# A nanobody against the helical face of the exodeoxyribonuclease 7 small subunit

An arginine stands at the centre of this site, hydrogen-bonded to the backbone of the binder's loops. It belongs to the target, the small subunit of exodeoxyribonuclease 7 from Actinomycetes, and the binder is a 124-residue nanobody. All structures and binding effects described here are computed, and none is measured.

Target sequence: MSEEDGKQKPTYEQARTRLEEIVTRLESGGAPLAESMKLWEAGEKLAAYCQQFLDSAKEKIEASKQTES

Starting nanobody: EVQLVESGGRLVRTGGSLRLSCAASGFTIDIYLMGWFRQAPGKEREVVAAISSSDSLRWHADFVKGRFTISRDNAKNTVYLQMNSLKPEDTAVYYCAAGLPPFYELGPEYFDYWGQGTQVTVSS

Here is the predicted structure of the unmutated complex.
Amino acid sequence: MSEEDGKQKPTYEQARTRLEEIVTRLESGGAPLAESMKLWEAGEKLAAYCQQFLDSAKEKIEASKQTES
Amino acid sequence: EVQLVESGGRLVRTGGSLRLSCAASGFTIDIYLMGWFRQAPGKEREVVAAISSSDSLRWHADFVKGRFTISRDNAKNTVYLQMNSLKPEDTAVYYCAAGLPPFYELGPEYFDYWGQGTQVTVSS
Repeated sequence: MSEEDGKQKPTYEQARTRLEEIVTRLESGGAPLAESMKLWEAGEKLAAYCQQFLDSAKEKIEASKQTES
Repeated sequence: EVQLVESGGRLVRTGGSLRLSCAASGFTIDIYLMGWFRQAPGKEREVVAAISSSDSLRWHADFVKGRFTISRDNAKNTVYLQMNSLKPEDTAVYYCAAGLPPFYELGPEYFDYWGQGTQVTVSS
């Protein structure tokens, strides 16, 4: 378990869920410019963070396959 | 015309319970990280609890853990703080806040909208 007291380590699922909410909000339109800019910035940071998890999982899977064969 | 309006603060006895409400207008809270902060005289404003946009994550400060519970009702555009087992050190002005931090950061600098505060006083 990787619990945090609201500090800076969301799980992959938490980060992905947040990113999806942000994208949906941006796609719906109508947000004030300042809100849209903050959502866009947060979305970029979350996408990079999610990508790090996916890259790490891919490396582990590929390493495991090579070890077993 | 964005507003957060806290209500429910009053004088209660030690061991008592109180529910604070925070009604939002001028925006919808469903994408926002919502938080309750408090500030006692001569002290820094401190986070008490926060709840994520999806209500799947709730954070409570250690000094209130097991006693306070944050919740949200997106249909009513309202956030609540249920306060049980109140102690004199819980005496403070309680502020509702809303922000859009990417990683659920809880520092006051990550919150864009703030209410005016509601006074909670806990007496013996």

Numbering is sequential along each chain, without an antibody scheme, which makes the arginine R18. Each trial alters the parent sequence, the best binder so far, so replacements always name binder residues.

## The CDR3 loop and its flanks

Trial 1 combines P101T and F103S in CDR3. The backbone of P101 hydrogen-bonds to target R18, while F103 rests against target P10, K45, L46 and Y49. These replacements within the binding region are predicted to disfavor binding. The variant cannot be placed reliably, perhaps because small polar side chains cover this largely nonpolar patch poorly.

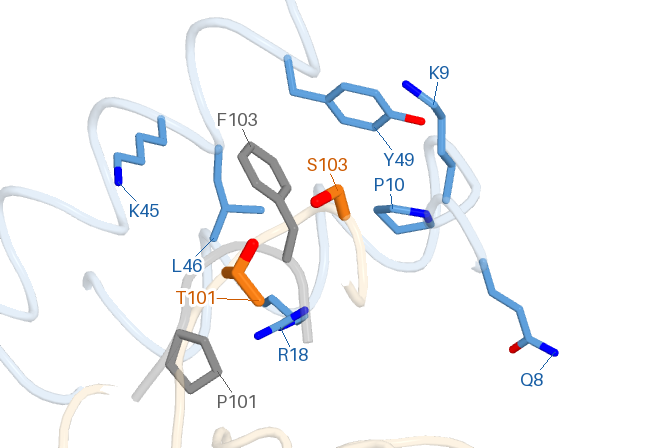
P101T and F103S are shown near target P10, R18, K45, L46 and Y49, with old side chains gray, new ones orange and target residues blue. Here and below, any dashes link polar atoms that lie close in one sampled model; a bond that most other predictions lack is treated as absent in the text.

Trial 2 pairs L100Y with D112G, also in CDR3. L100 touches target L39, and D112 forms a salt bridge with target K38. The computed verdict is that the pair destabilizes binding. No dependable complex emerges, and either crowding by the tyrosine or loss of the charge pair could be responsible.

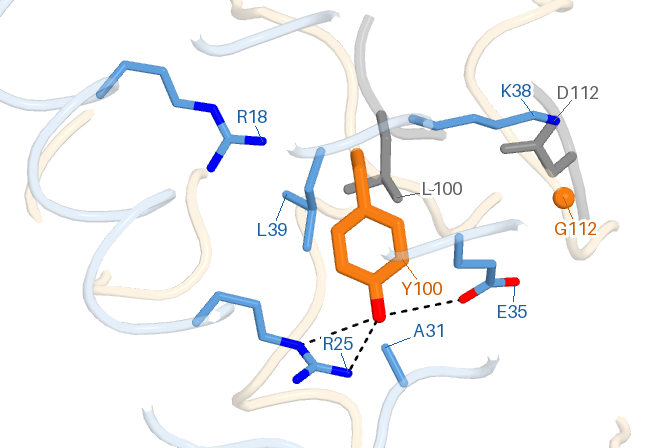
L100Y and D112G are shown with target R18, E35, K38 and L39.

Trial 3 makes S53Y and W59E in CDR2, where S53 hydrogen-bonds to target E21 and W59 grazes target E4. Here the replacements lower predicted binding. The new arrangement is uncertain, but tyrosine may be too large for the serine's place, and glutamate may be repelled by the target's acidic N-terminus.

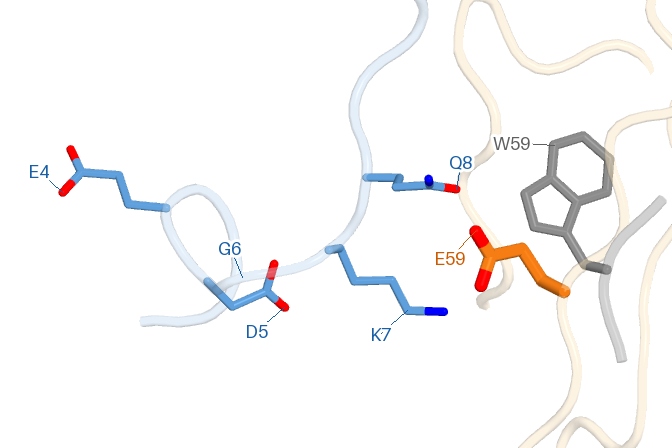
W59E is shown beside target residues E4 to Q8.

Trial 4 introduces P101L and Y113F in CDR3. P101 offers its backbone to target R18, whereas Y113 has no lasting contact. The likely effect is that modelled binding gets stronger, and the variant becomes the parent sequence. The nanobody shifts, setting L101 against target A42, K45 and L46, and F113 against target A34, E35 and K38. Binder L100 now makes a backbone hydrogen bond to target R18 and reaches target A42. In exchange, binder S53, L57 and P102 lose target E21, Q14 and A42, respectively. Better nonpolar packing along the helix plausibly outweighs these losses, although neither replacement can be credited separately.

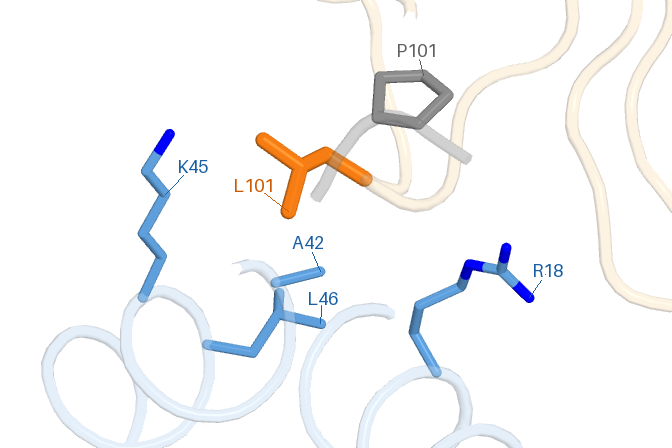
P101L is shown with target R18, A42, K45 and L46.

Trial 5 joins Y32S in CDR1 with Y104D in CDR3. Y32 lies against target E35 and hydrogen-bonds to it; Y104 touches target K7, Q8, P10 and Q14, bonding to the last. If both replacements are introduced, binding is expected to weaken greatly. The variant has no well-defined placement, possibly because short side chains cannot span the distances that the tyrosines do.

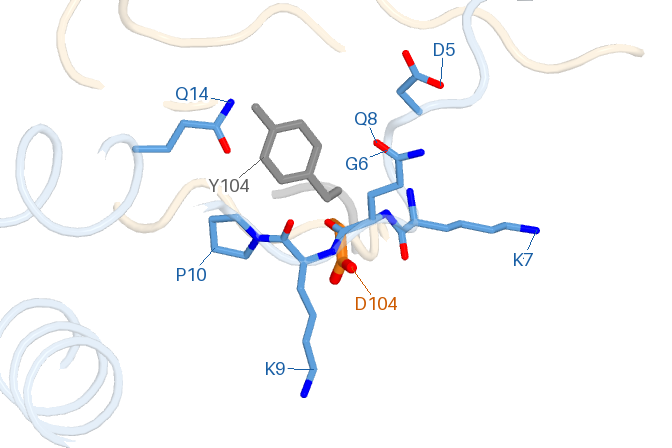
Y104D, overlaid on the parent's pose, is shown with target K7, Q8, P10 and Q14.

Trial 6 makes R58I and L100R. R58, in CDR2, has no regular partner, while L100 bonds to target R18 and nestles among target K38, L39 and A42. By prediction, this variant may well bind far less tightly than the parent sequence. Its geometry is unresolved, but arginine at position 100 would bring positive charge into a nonpolar patch already flanked by basic residues.

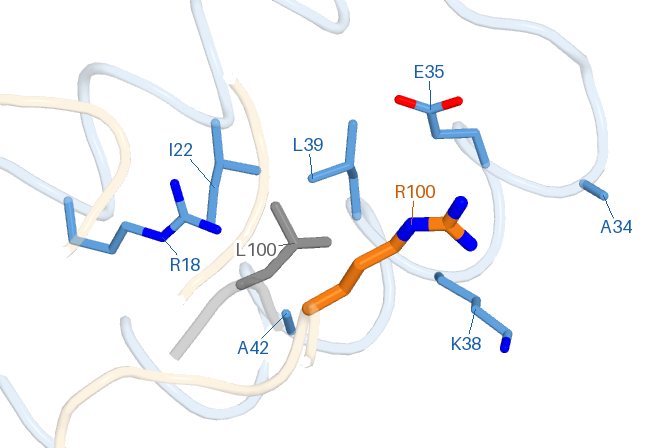
L100R is shown with target R18, I22, K38, L39 and A42.

Trial 7 tests Y104G alone, removing the ring that meets target K7, Q8, P10 and Q14. This replacement has a neutral influence on predicted binding and is not retained. G104 forms a main-chain hydrogen bond with the backbone of target Q8, and binder L100 gains target I22. The ring thus appears dispensable, perhaps because these contacts compensate, so its loss alone is unlikely to explain trial 5.

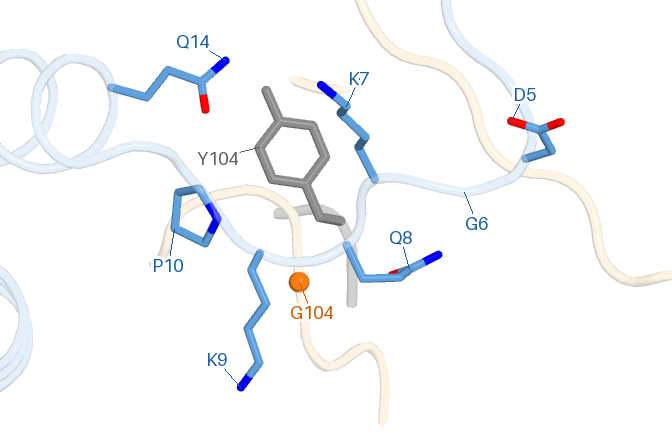
Y104G is shown with target K7, Q8, P10 and Q14.

Trial 8 combines D112E and F113N. D112 touches target K38 but lies near the like charge of target E41, and F113 covers target A34, E35 and K38. The pair is computed to be strongly destabilizing for binding. No trustworthy contacts can be assigned; asparagine probably sacrifices the ring's packing, and the longer glutamate may add repulsion.

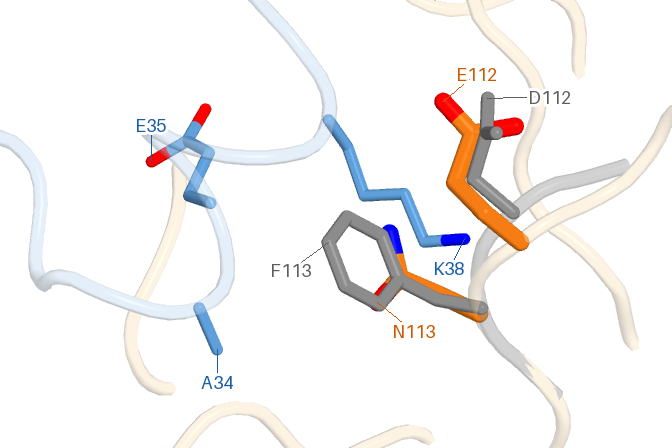
D112E and F113N, overlaid on the parent's pose, are shown with target A34, E35 and K38.

## The rim and the target's N-terminal segment

Trial 9 makes D55G and W59H in CDR2. D55 has no consistent contact, and W59 leans on target E3. Here the replacements raise predicted binding, and both enter the parent sequence. Neither new residue steadily touches the target, while binder L100 gains target I22 and binder L101 loses target K45. These contacts do not readily explain the improvement.

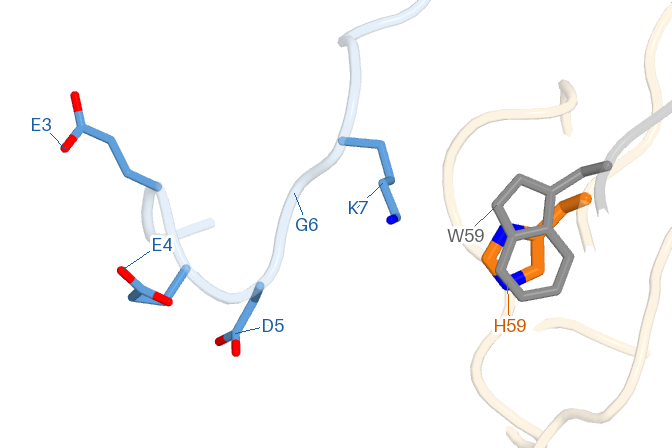
W59H is shown beside target residues E3 to K7.

Trial 10 applies H59W, restoring tryptophan where histidine has no regular partner. The likely effect is that computed binding gets weaker, so H59 stays. The tryptophan only brushes target E3. This isolates a preference for histidine over tryptophan when G55 is present, though its structural cause is unclear and the contribution of D55G remains unknown.

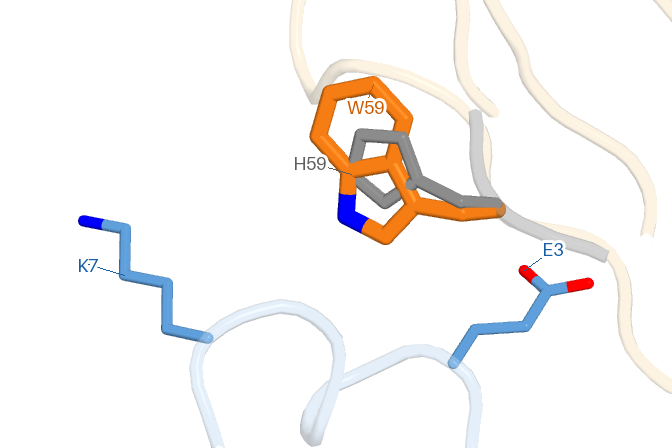
H59W is shown with target E3 and K7.

Trial 11 pairs G26L in CDR1 with E105A in CDR3. G26 skims target P32, and E105 holds no lasting contact. If these replacements are introduced, binding is expected to stay about the same, and the parent sequence is kept. L26 still only skims the proline, although binder V2 now rests on it. The backbones of binder A105 and Y104 bond to those of target G6 and K7, respectively. Such bonds may be worth little if a flexible segment must be ordered to form them.

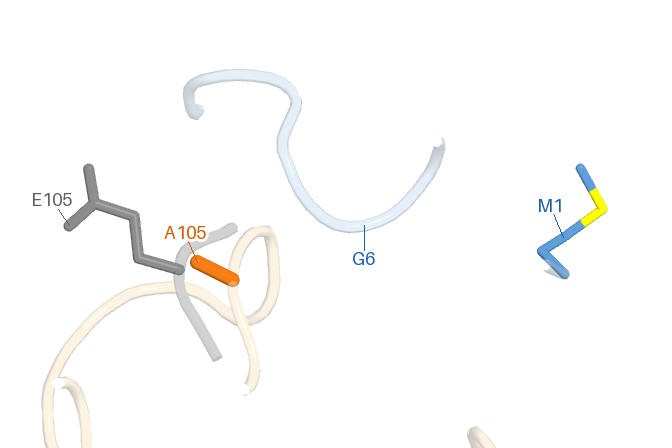
E105A is shown with target M1 and G6.

## CDR1 and the neighbouring loops

Trial 12 makes I31R and Y32H in CDR1. I31 lies against target E21 and R25 with its backbone bonded to target R18, and Y32 hydrogen-bonds to target E35. The modelled variant may well bind much less tightly than the parent sequence. It finds no reliable orientation. Arginine could be repelled by the target's own arginines, and histidine may fall short of the glutamate.

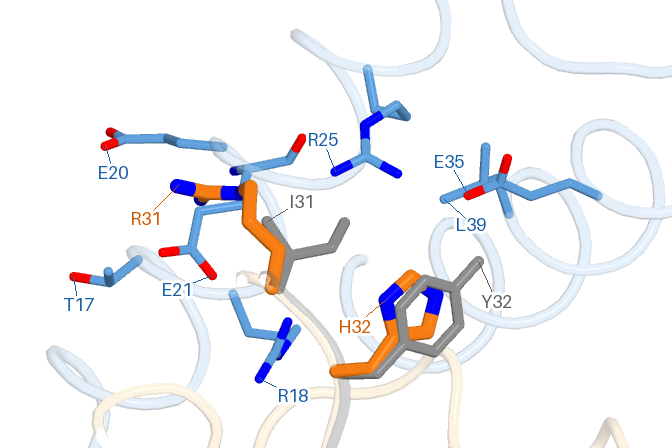
I31R and Y32H, overlaid on the parent's pose, are shown with target R18, E21, R25 and E35.

Trial 13 combines I31A and L100D. Both original residues bond through their backbones to target R18; I31 also meets target E21 and R25, and L100 meets target I22, K38, L39 and A42. These replacements are predicted to disfavor binding strongly. The complex is poorly defined, plausibly because alanine removes packing surface while aspartate puts a charge against nonpolar side chains.

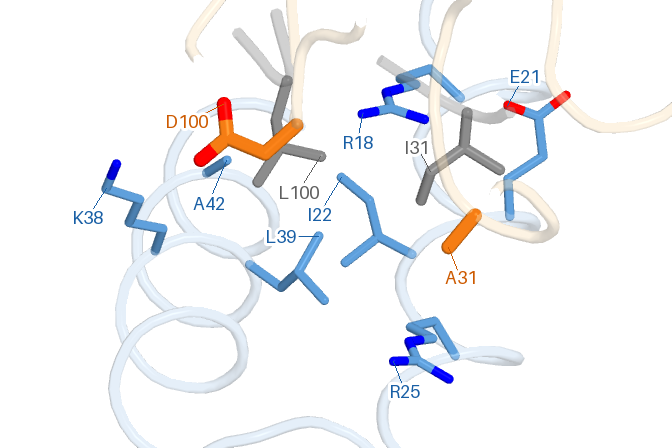
I31A and L100D are shown with target R18, E21, I22, R25, L39 and A42.

Trial 14 introduces I31G and G55D, removing the side chain beside target E21 and R25 and restoring aspartate at a position without steady contact. The computed verdict is a large destabilization of binding. No placement is convincing. Glycine would forfeit the isoleucine's packing and might loosen CDR1, but the reversal at position 55 may contribute too.

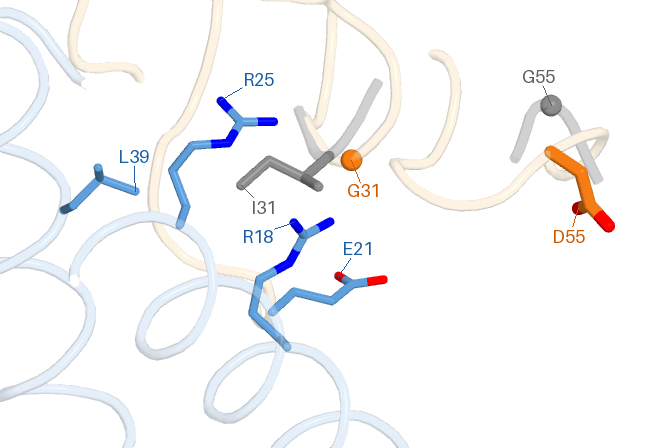
I31G and G55D, overlaid on the parent's pose, are shown with target R18, E21, R25 and L39.

Trial 15 tests E105R, reversing the charge of a CDR3 residue with no stable partner. Here the replacement keeps predicted binding steady and is not carried forward. R105 makes only glancing contact with target E4, while binder Y104 gains target K7 and binder I31 loses target E21. Together with trial 11, this suggests that side chain 105 mostly faces solvent.

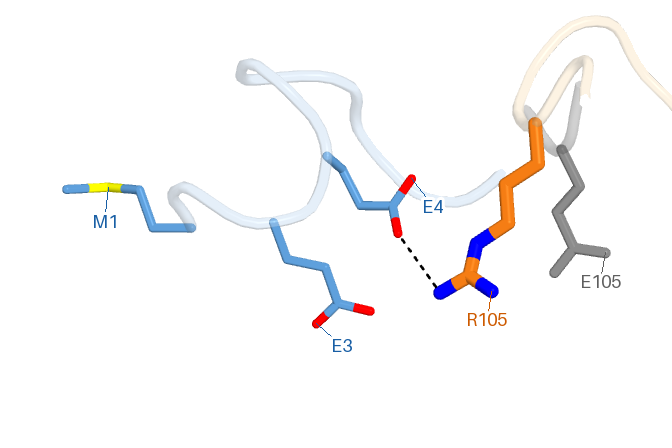
E105R is shown with target M1, E3 and E4.

Trial 16 pairs I31Q with E105I. I31 engages target R18, E21 and R25, whereas E105 is essentially free. The likely effect is that modelled binding gets much weaker. The new contacts cannot be resolved. Since position 105 tolerates alanine and arginine, suspicion falls on the polar glutamine at position 31, although that replacement is not tested alone.

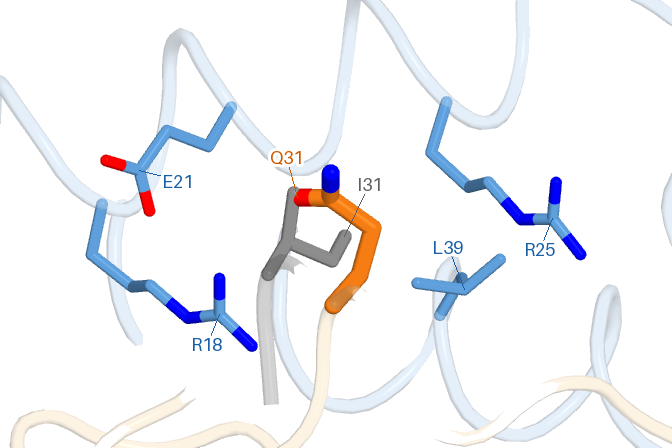
I31Q is shown with target R18, E21, R25 and L39.

Trial 17 makes L33D in CDR1, where the leucine only just reaches target R18. If this replacement is introduced, binding is expected to improve, and it joins the parent sequence. D33 forms a salt bridge with target R18, and binder S53 gains a hydrogen bond to the same arginine. Binder I31 also reaches target I22, and binder L101 regains target K45. The carboxylate probably supplies the charge partner that leucine cannot, helping the adjacent loops to settle.

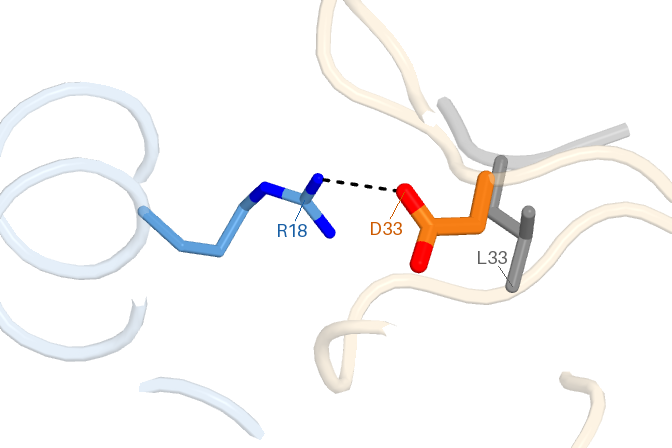
L33D is shown with target R18.

## The tip and base of CDR3

Trial 18 combines Y104E and D112L. Y104 now rests on target K9 and P10, and D112 on target K38. By prediction, the variant may well bind far less tightly than the parent sequence. E104 merely skirts target residues D5 to K9, while L112 still touches target K38. Binder I31, L100 and P102 lose target I22, K38 and R18, respectively. Because glycine is tolerated at position 104 in an earlier parent, the cause is more plausibly the added charge there or the lost charge at position 112 than the missing ring.

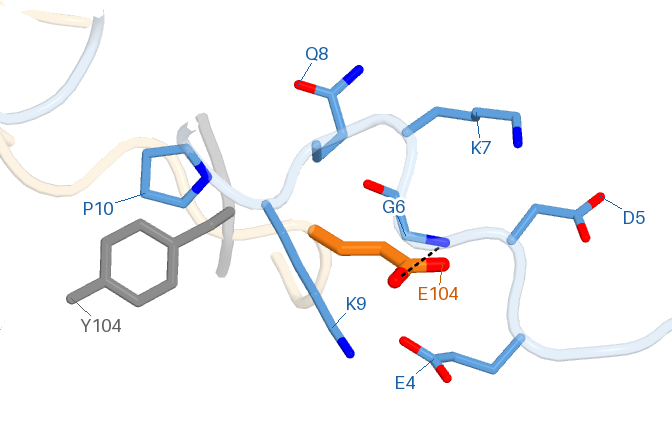
Y104E is shown beside target residues E4 to P10.

Trial 19 tests P102W, replacing a proline that fits against target P10, R18 and L46. This replacement is predicted to disfavor binding and is not kept. W102 finds no lasting contact, and binder I31 loses target I22. The compact proline probably suits a space that tryptophan cannot enter, and it may also hold the loop in shape.

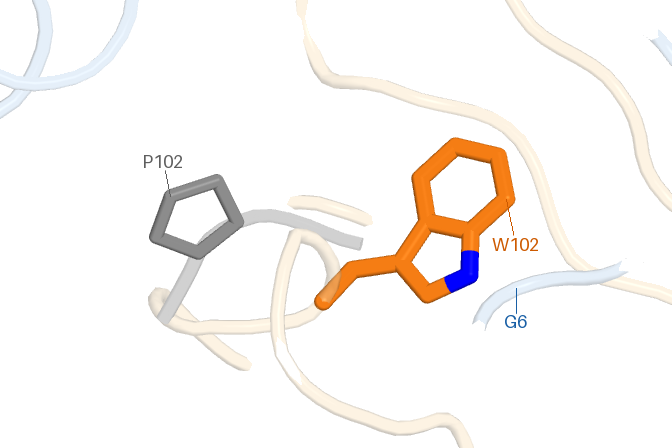
P102W is shown near target G6, with the parent binder overlaid on the variant's pose.

## The assembled interface

The best design is that of trial 17, carrying L33D, D55G, W59H, P101L and Y113F. It is predicted to bind far better than the starting nanobody, with moderate confidence in the modelled interface.

Final nanobody: EVQLVESGGRLVRTGGSLRLSCAASGFTIDIYDMGWFRQAPGKEREVVAAISSSGSLRHHADFVKGRFTISRDNAKNTVYLQMNSLKPEDTAVYYCAAGLLPFYELGPEYFDFWGQGTQVTVSS

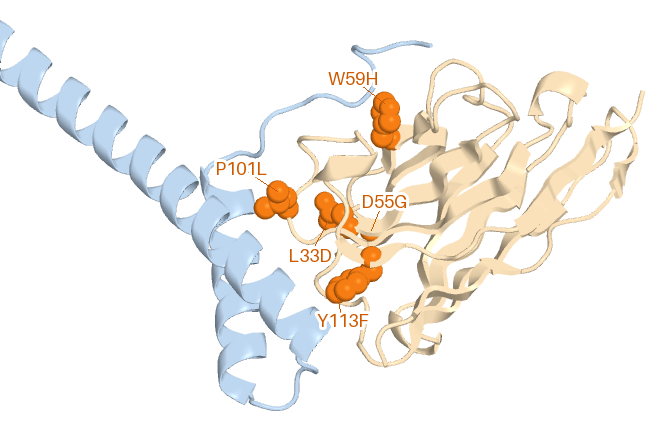
The final complex is shown with the target pale blue, the binder pale orange and the side chains that differ from the start as orange spheres.

The predictions favor a binder that surrounds target R18 with polar partners: an aspartate at position 33, a serine at 53 and the backbones of 31 and 100. Around this centre they favor nonpolar packing, with binder I31 against target E21, I22 and R25, leucines at 100 and 101 along the target helix from K38 to L46, a compact proline at 102, and phenylalanine at 113 over target A34, E35 and K38. At the edges, binder Y32 bonds to target E35, binder T28 and D30 engage target R25, and binder D112 lies beside target K38. Histidine is preferred to tryptophan at binder position 59, while positions 26 and 105 appear permissive.

The predictions argue against tryptophan at binder position 102. On the less direct evidence of paired replacements, they also discourage small or polar residues at 31, charge or aromatic bulk at 100, acidic residues at 104, small polar residues at 101, 103 and 113, and the replacement of binder Y32 or D112.